Designing a nanobody against photosystem II extrinsic protein V

A tyrosine in a surface loop offers a binder both an aromatic ring to lean on and a backbone to hydrogen-bond with. It belongs to our target, photosystem II extrinsic protein V from Gracilaria tenuistipitata var. liui.

Target sequence: MELDEATRTVTLEESGKTITLTPEQVKRGKRLFNNSCAQCHNGGITKTNPNIGLDPESLSGATPVRDNIRNLIEYIKDPTSYDGATSIAELHPSIKSAEIFPKMRNLTDEDLFAIAGHILIQPKIAAEKWGGGKIYY

Starting nanobody, 118 residues: EVQLVESGGGLVQAGGSLRLSCAASGFTVSDNLMGWYRQAPGKQRVVVASISNKGNTSYPDSVKGRFTISRDNAKNTVYLQMNSLKPEDTAVYYCAKIGLWSPKDQHWGQGTQVTVSS

Structure prediction before any mutation:
């Protein structure tokens, strides 16, 4: 069964404006996340750092906040240090660094939207399992 | 214990030069993203130079061409060479171990005052 409309509705930007992903975009986001991100972020964790993940608390604590579609897309395009001050594209997979991170190649803006949507939807359906390492500290 | 100790600040006339030093202990400078930030009175702390573990450097346009970050791995020390200084460069300058993933990874020195007079 497809996710209902409320579950597919996520925050678009810092203003709090929302957007609803289509069922097709939800399916696309899951596939692309599994291909490009899940090596390190499966289940919403960060395998190299158990203290930070893709859970809502971790995303909202960054500068700029990452708990919305537009800011997640910008991070995937050109990731920064947690304080937002310095590009870390040479260290984290991204569009900017796709020549050294092959799984990031050929991702379109539509693909990035779908990936960001996947990340923001997961807390709504997986709750504590998304970013699960935080629950078991 | 991570420690960062800045030195080399002072008073200098516009057009002059200063070299800041940051002695690090408790971690290896060459394994980390290091940076220099500055904070002018009433302003937010902003980055003015960074150097990655691979040696790649980055600067905002306001200082590019005037400021150069470097490191001496044998001394575990980071430097900021500041040339052609302007009154607007007046600030407290902080050395940082830059937190990539969380605020727990971010570490600051005590800061060193740089004052550029006209």

Numbering runs sequentially along each chain and follows no antibody scheme. Every structure and binding effect here is a computed prediction, not a measurement.

At the start, the binder's CDR3 loop meets that tyrosine, Y82, along with target I88, L91 and H92. CDR1 rests on target T86, CDR2 hydrogen-bonds to E90, and the framework meets D83 and A85. Each round alters the current lead, the best design so far, and is judged against it.

1. Binder S52 in CDR2 hydrogen-bonds to target E90, and P103 in CDR3 rests on target Y82. Up, down, or flat: binding after S52A+P103L? Prediction: Down. The variant has no reliable modelled pose. Alanine lacks the bonding hydroxyl and leucine lacks proline's rigidity, so either substitution could be responsible.

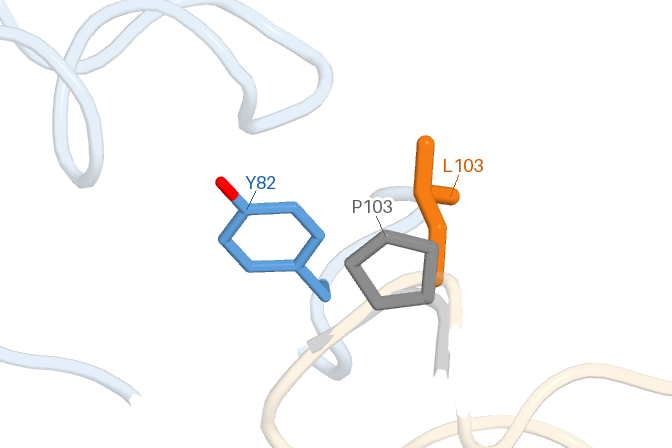
P103L beside target Y82, with the old side chain gray, the new one orange and the target's residues blue. Throughout, dashed lines are the polar contacts of just the one model drawn; the description keeps to bonds found in a majority of the models.

2. Binder I98 in CDR3 only grazes target S81 and T86. Verdict on I98L? Prediction: Detrimental. The binder can no longer be placed with confidence. Such faint contacts do not explain the loss, but isoleucine branches closer to the backbone than leucine does, which may help shape the loop.

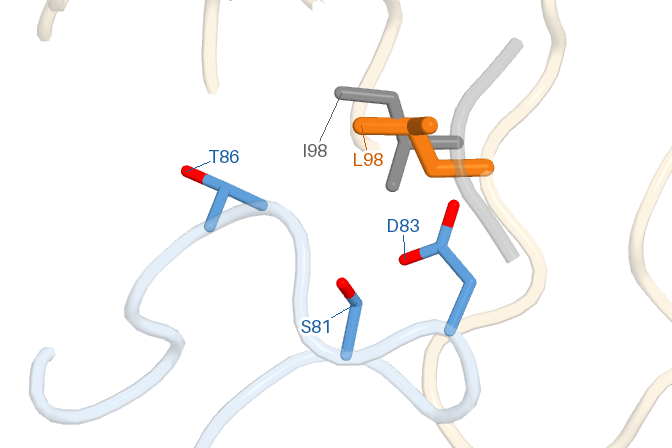
I98L with target S81, D83 and T86.

3. Binder N56 in CDR2 lies against target E90 and hydrogen-bonds to it. Would you expect N56S to loosen this binder's hold on the target? Prediction: No, the hold is about the same. Serine gives up the packing but keeps the hydrogen bond, which may be the part that matters. The starting design remains the current lead.

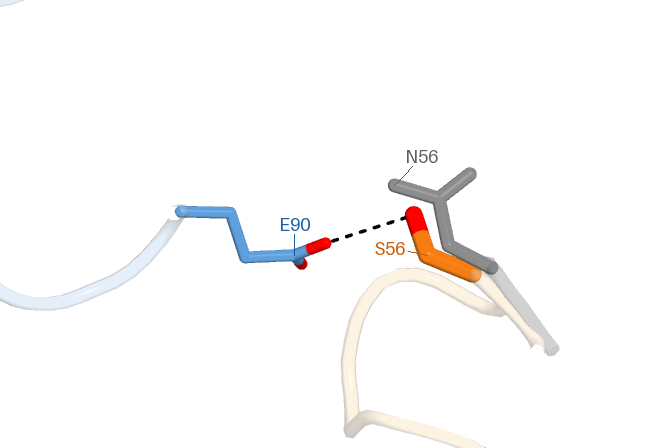
N56S beside target E90.

4. In the binder's CDR3, S102 brushes target I52 and Y82, while K104 has no lasting partner. Does binding go up, go down, or stay flat after S102V+K104L? Prediction: Down. No dependable pose emerges. Greasy side chains may suit this polar stretch of loop poorly, though we cannot separate their effects.

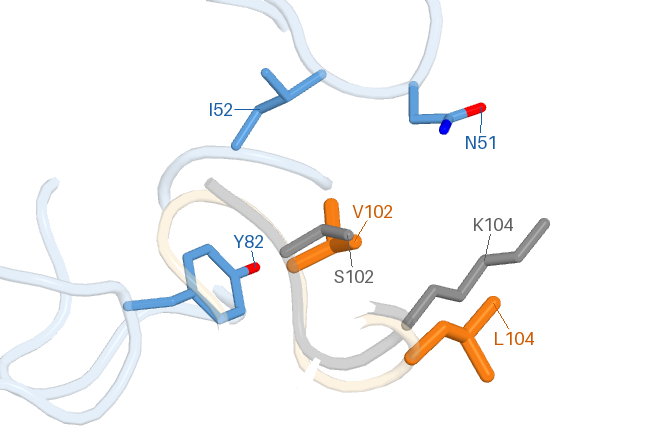
S102V+K104L with target N51, I52 and Y82.

5. Binder W101 in CDR3 presses against target I88 and H92. Verdict on W101S? Prediction: Detrimental. The bound arrangement becomes uncertain. The likely reason is that a small, polar serine cannot replace the broad surface that tryptophan lays over those side chains.

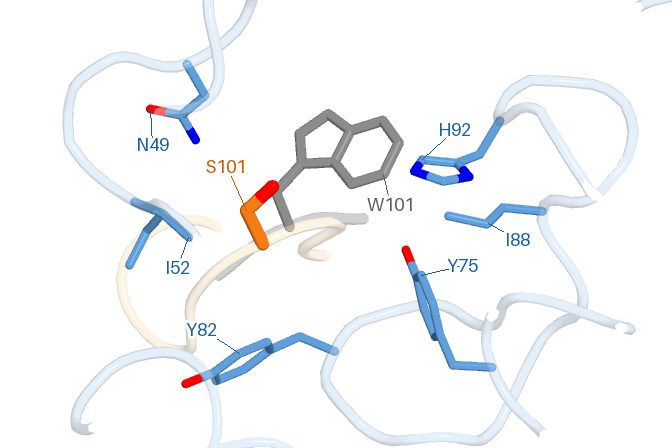
W101S amid target residues including Y75, Y82, I88 and H92.

6. Binder L100 in CDR3 makes a backbone-to-backbone hydrogen bond with target Y82, and its side chain meets target L91. Would you expect L100V to loosen the hold? Prediction: No, it tightens it. Valine keeps the backbone bond and now sits against target I88. Its compact, branched shape favors an extended backbone and may steady the pairing with Y82. L100V enters the current lead.

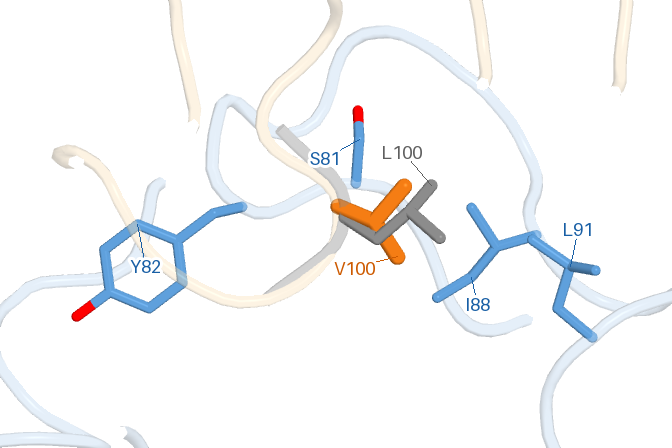
L100V with target S81, Y82, I88 and L91.

7. Binder L33 in CDR1 rests on target T86. Up, down, or flat: binding after L33Y? Prediction: Up, by a large margin. Tyrosine keeps T86 and also reaches target I88 and L91. Its ring probably covers more of the hydrophobic patch that CDR3 also uses. L33Y is carried forward alongside L100V.

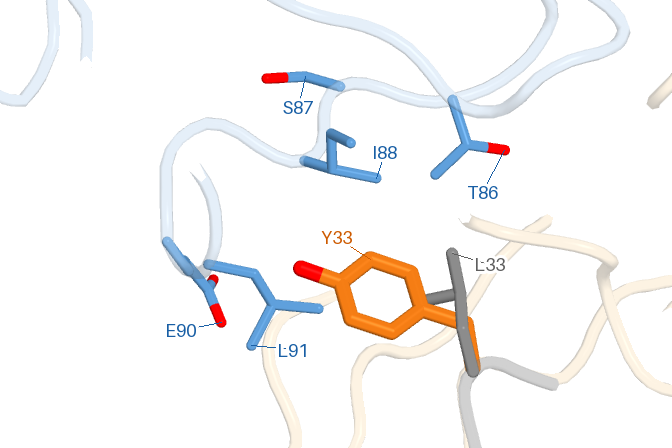
L33Y with target T86, S87, I88, E90 and L91.

8. Binder D105 in CDR3 makes only glancing contact with target N49. Verdict on D105Y? Prediction: Detrimental. Tyrosine gains a hydrogen bond to target N51, so the contacts do not account for the decline. Losing the charge or adding bulk may cost more than the new bond returns.

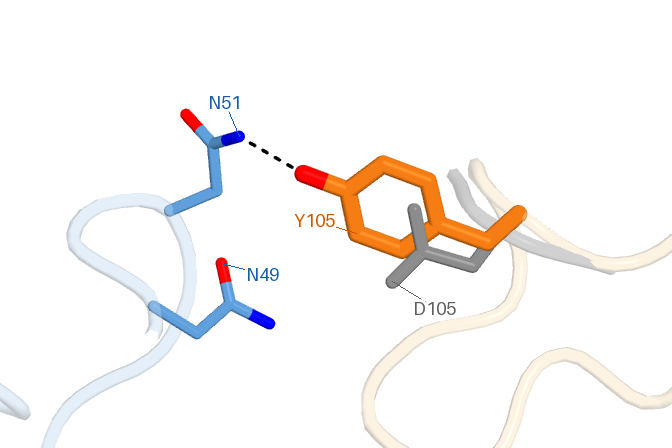
D105Y near target N49 and N51.

9. Return to binder I98, at the fringe of target S81 and T86. Would you expect I98G to loosen the hold? Prediction: Yes, it loosens greatly. No convincing pose is found. Glycine removes the side chain and frees the backbone, so the loss fits the idea that isoleucine braces CDR3.

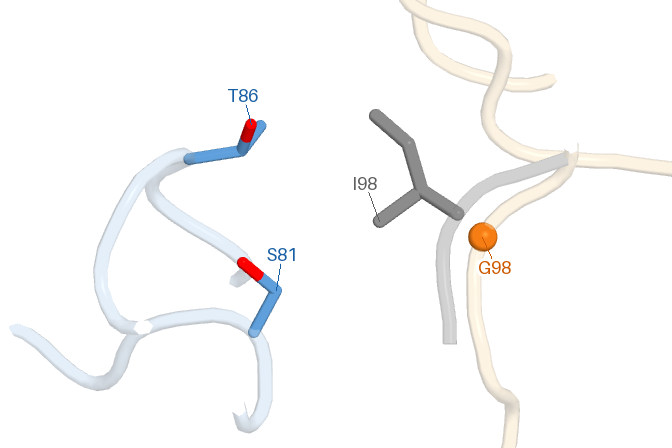
I98G laid onto the earlier design's pose, with target S81 and T86.

10. In the current lead, binder S102 sits against target I52 and binder P103 against target Y82. Up, down, or flat after S102Y+P103E? Prediction: Far down. The binder finds no clear placement. Tyrosine may crowd a small space, or glutamate may be a poor substitute for proline against an aromatic ring, and this round cannot tell us which.

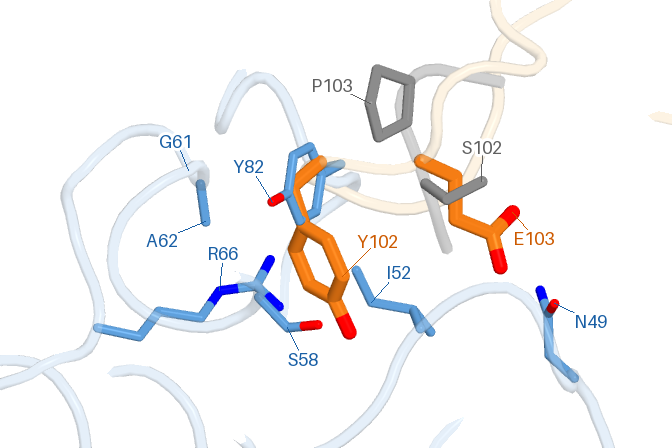
S102Y+P103E laid onto the earlier design's pose, with target residues including N49, I52, R66 and Y82.

11. Now take binder S102 alone, still next to target I52. Verdict on S102R? Prediction: Detrimental. Arginine lies against target N51 instead. A long, charged side chain apparently fits less well beside the hydrophobic I52 than a small serine does.

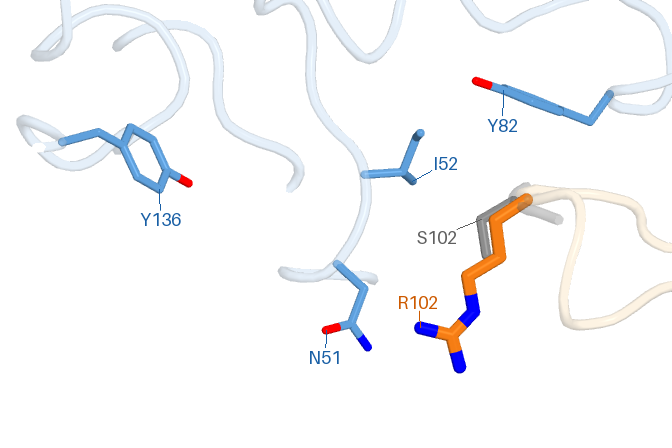
S102R with target N51, I52, Y82 and Y136.

12. Binder N56 still touches and hydrogen-bonds to target E90. With Y33 and V100 now in the binder, would you expect N56S to loosen the hold? Prediction: No, the hold is essentially unchanged. Serine again preserves the bond, suggesting that either small donor satisfies the carboxylate. The current lead keeps N56.

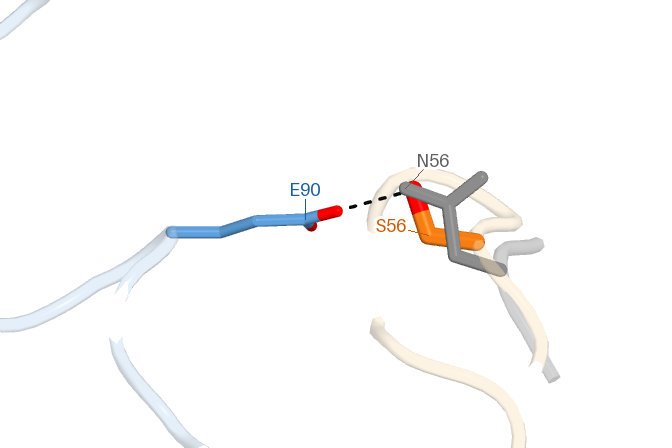
N56S next to target E90.

13. Binder V100 pairs with the backbone of target Y82 and, in the current lead, contacts both I88 and L91. Up, down, or flat: binding after V100Y? Prediction: Sharply down. Tyrosine retains all those contacts. Elsewhere, binder Y33 gains a hydrogen bond to target E90, and binder W101 loses target L91 while picking up I52. The bulky ring may displace its neighbors, although the contacts alone hardly explain so large a drop.

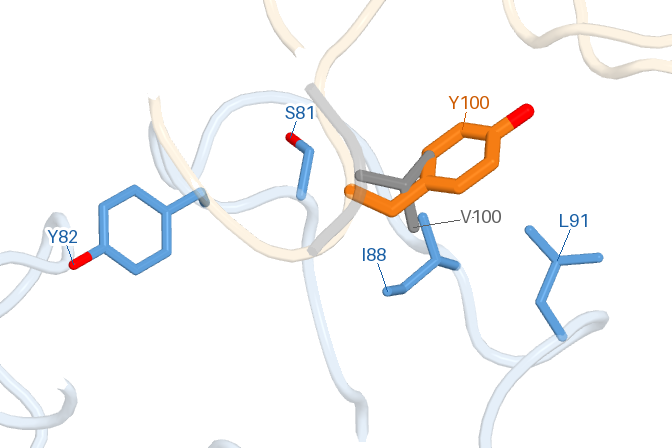
V100Y with target S81, Y82, I88 and L91.

14. Binder P103 leans on target Y82, and binder K104 just reaches target N51. Verdict on P103M+K104I? Prediction: Strongly detrimental. Methionine touches target Y82 and D83, while isoleucine finds no consistent partner. The loop may miss proline's stiffness, or suffer from a hydrophobic group replacing lysine, but neither cause is isolated.

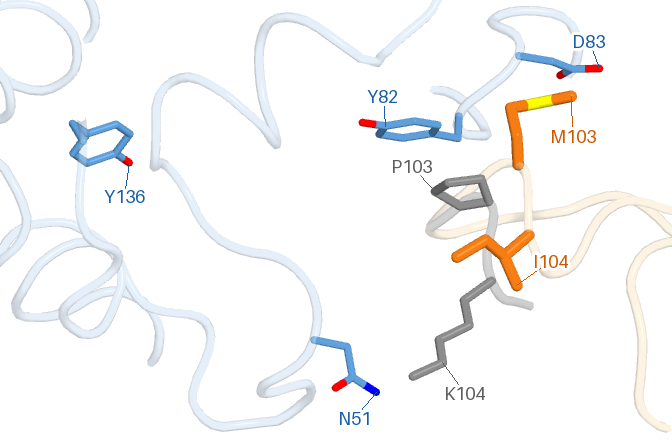
P103M+K104I with target N51, Y82, D83 and Y136.

15. Binder Y33 spans target T86, I88 and L91. Would you expect Y33R to loosen the hold? Prediction: Yes, it loosens severely. No trustworthy pose remains. Although the acidic target E90 is nearby, this position faces a largely nonpolar surface, which probably explains why both leucine and tyrosine do better than a charged residue.

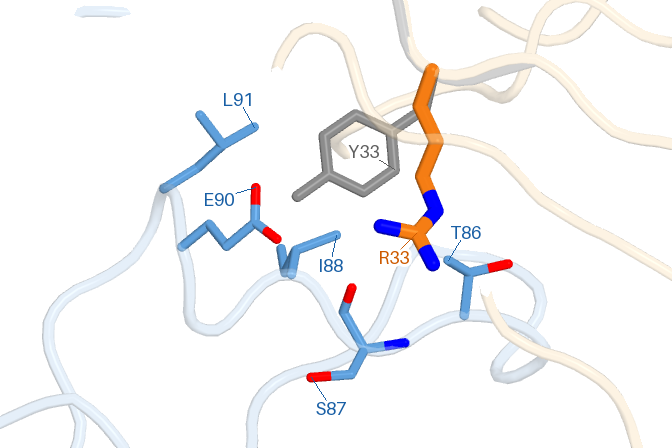
Y33R laid onto the earlier design's pose, with target T86, S87, I88, E90 and L91.

16. In the binder's CDR2, N56 touches and bonds to target E90, while S58 makes no regular contact. Up, down, or flat: binding after N56S+S58K? Prediction: Up. S56 keeps the hydrogen bond, and K58 skims target T86 and S87. Since N56S alone is neutral in this same design, the gain probably depends on the lysine, by itself or together with S56. Its light contacts explain little, though longer-range attraction to target D83 or E90 is plausible. Both substitutions join the current lead.

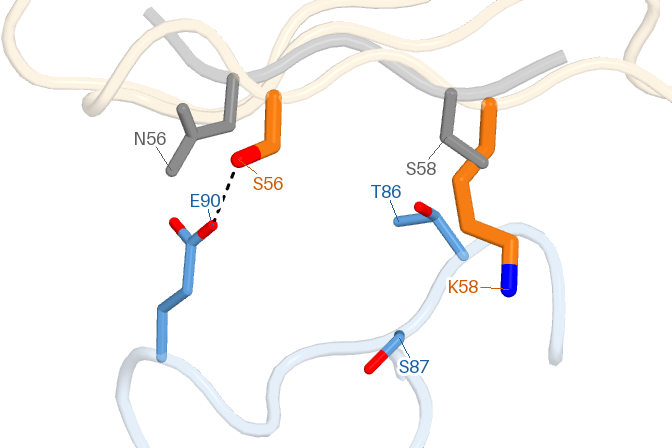
N56S+S58K with target T86, S87 and E90.

17. Binder I98 still scarcely meets target S81 and T86. Verdict on I98S, which puts a hydroxyl near these polar residues? Prediction: Highly detrimental. The complex cannot be modelled with confidence. Leucine, glycine and serine all fall short, suggesting that the loop relies on both the hydrophobic bulk and the shape of isoleucine.

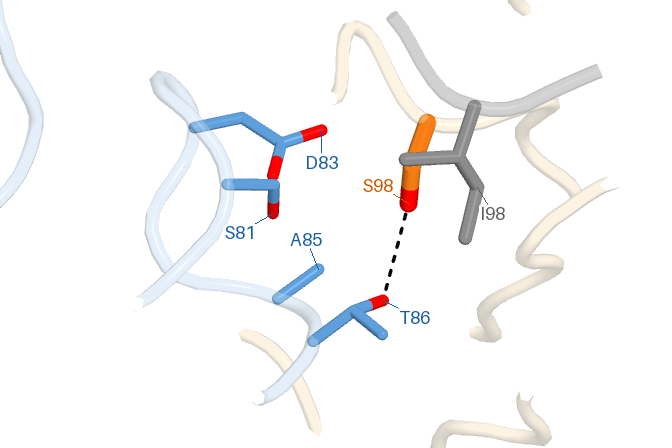
I98S with target S81, D83, A85 and T86.

18. Binder S56 hydrogen-bonds to target E90, and binder S102 now lightly brushes target N51, I52 and Y82. Would you expect S56N+S102R to loosen the hold? Prediction: Yes, it loosens. Asparagine keeps the bond and regains its packing against E90, while arginine settles on N51. Arginine is the likelier cause, because it is unfavorable alone in round 11, whereas the exchange at 56 is neutral in rounds 3 and 12. Neither substitution is kept.

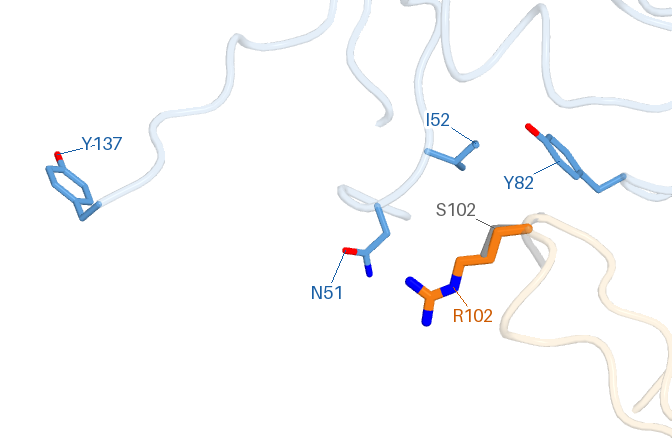
S102R with target N51, I52, Y82 and Y137.

The best design overall comes from round 16 and carries L33Y+N56S+S58K+L100V. It is predicted to bind far better than the starting nanobody, with moderate confidence in the modelled interface.

Final sequence: EVQLVESGGGLVQAGGSLRLSCAASGFTVSDNYMGWYRQAPGKQRVVVASISNKGSTKYPDSVKGRFTISRDNAKNTVYLQMNSLKPEDTAVYYCAKIGVWSPKDQHWGQGTQVTVSS

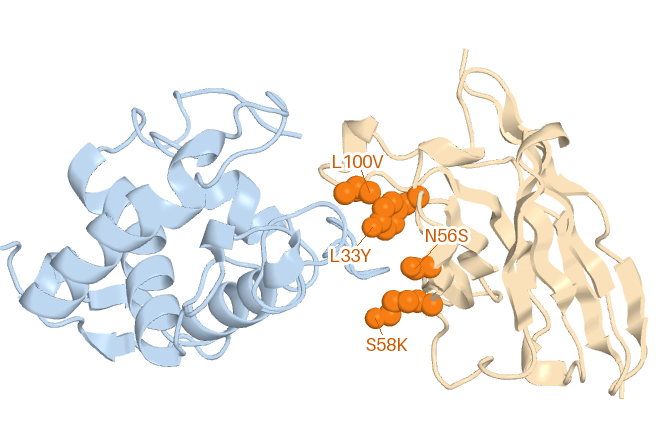
The whole final complex, with the target pale blue, the binder pale orange and the side chains that differ from the start as orange spheres.

So what does this target want from a binder? The predictions favor covering its T86, I88, L91 and H92 surface with aromatic side chains at binder 33 and 101, here tyrosine and tryptophan. At binder 100 they favor a compact valine, which touches target I88 while its backbone pairs with Y82. They also favor keeping binder I98, probably as a brace, and a small serine at 102. Proline at 103, against target Y82, looks worth preserving, although it is only ever replaced alongside another substitution.

Around this core, the favored design offers target E90 hydrogen-bond donors at binder 52 and 56, with K54 alongside, and places a lysine at 58. Binder S50 hydrogen-bonds to target T86, framework Y37 bonds to target D83, and Y37 and V47 cover target A85, though no round tests these contacts.

The predictions argue against arginine at binder 33 or 102, tyrosine at 100 or 105, shrinking W101, replacing I98, and the paired substitutions that make 102 to 104 more hydrophobic. On this target, a new contact does not guarantee better predicted binding, and a residue that hardly reaches the surface can still be hard to replace.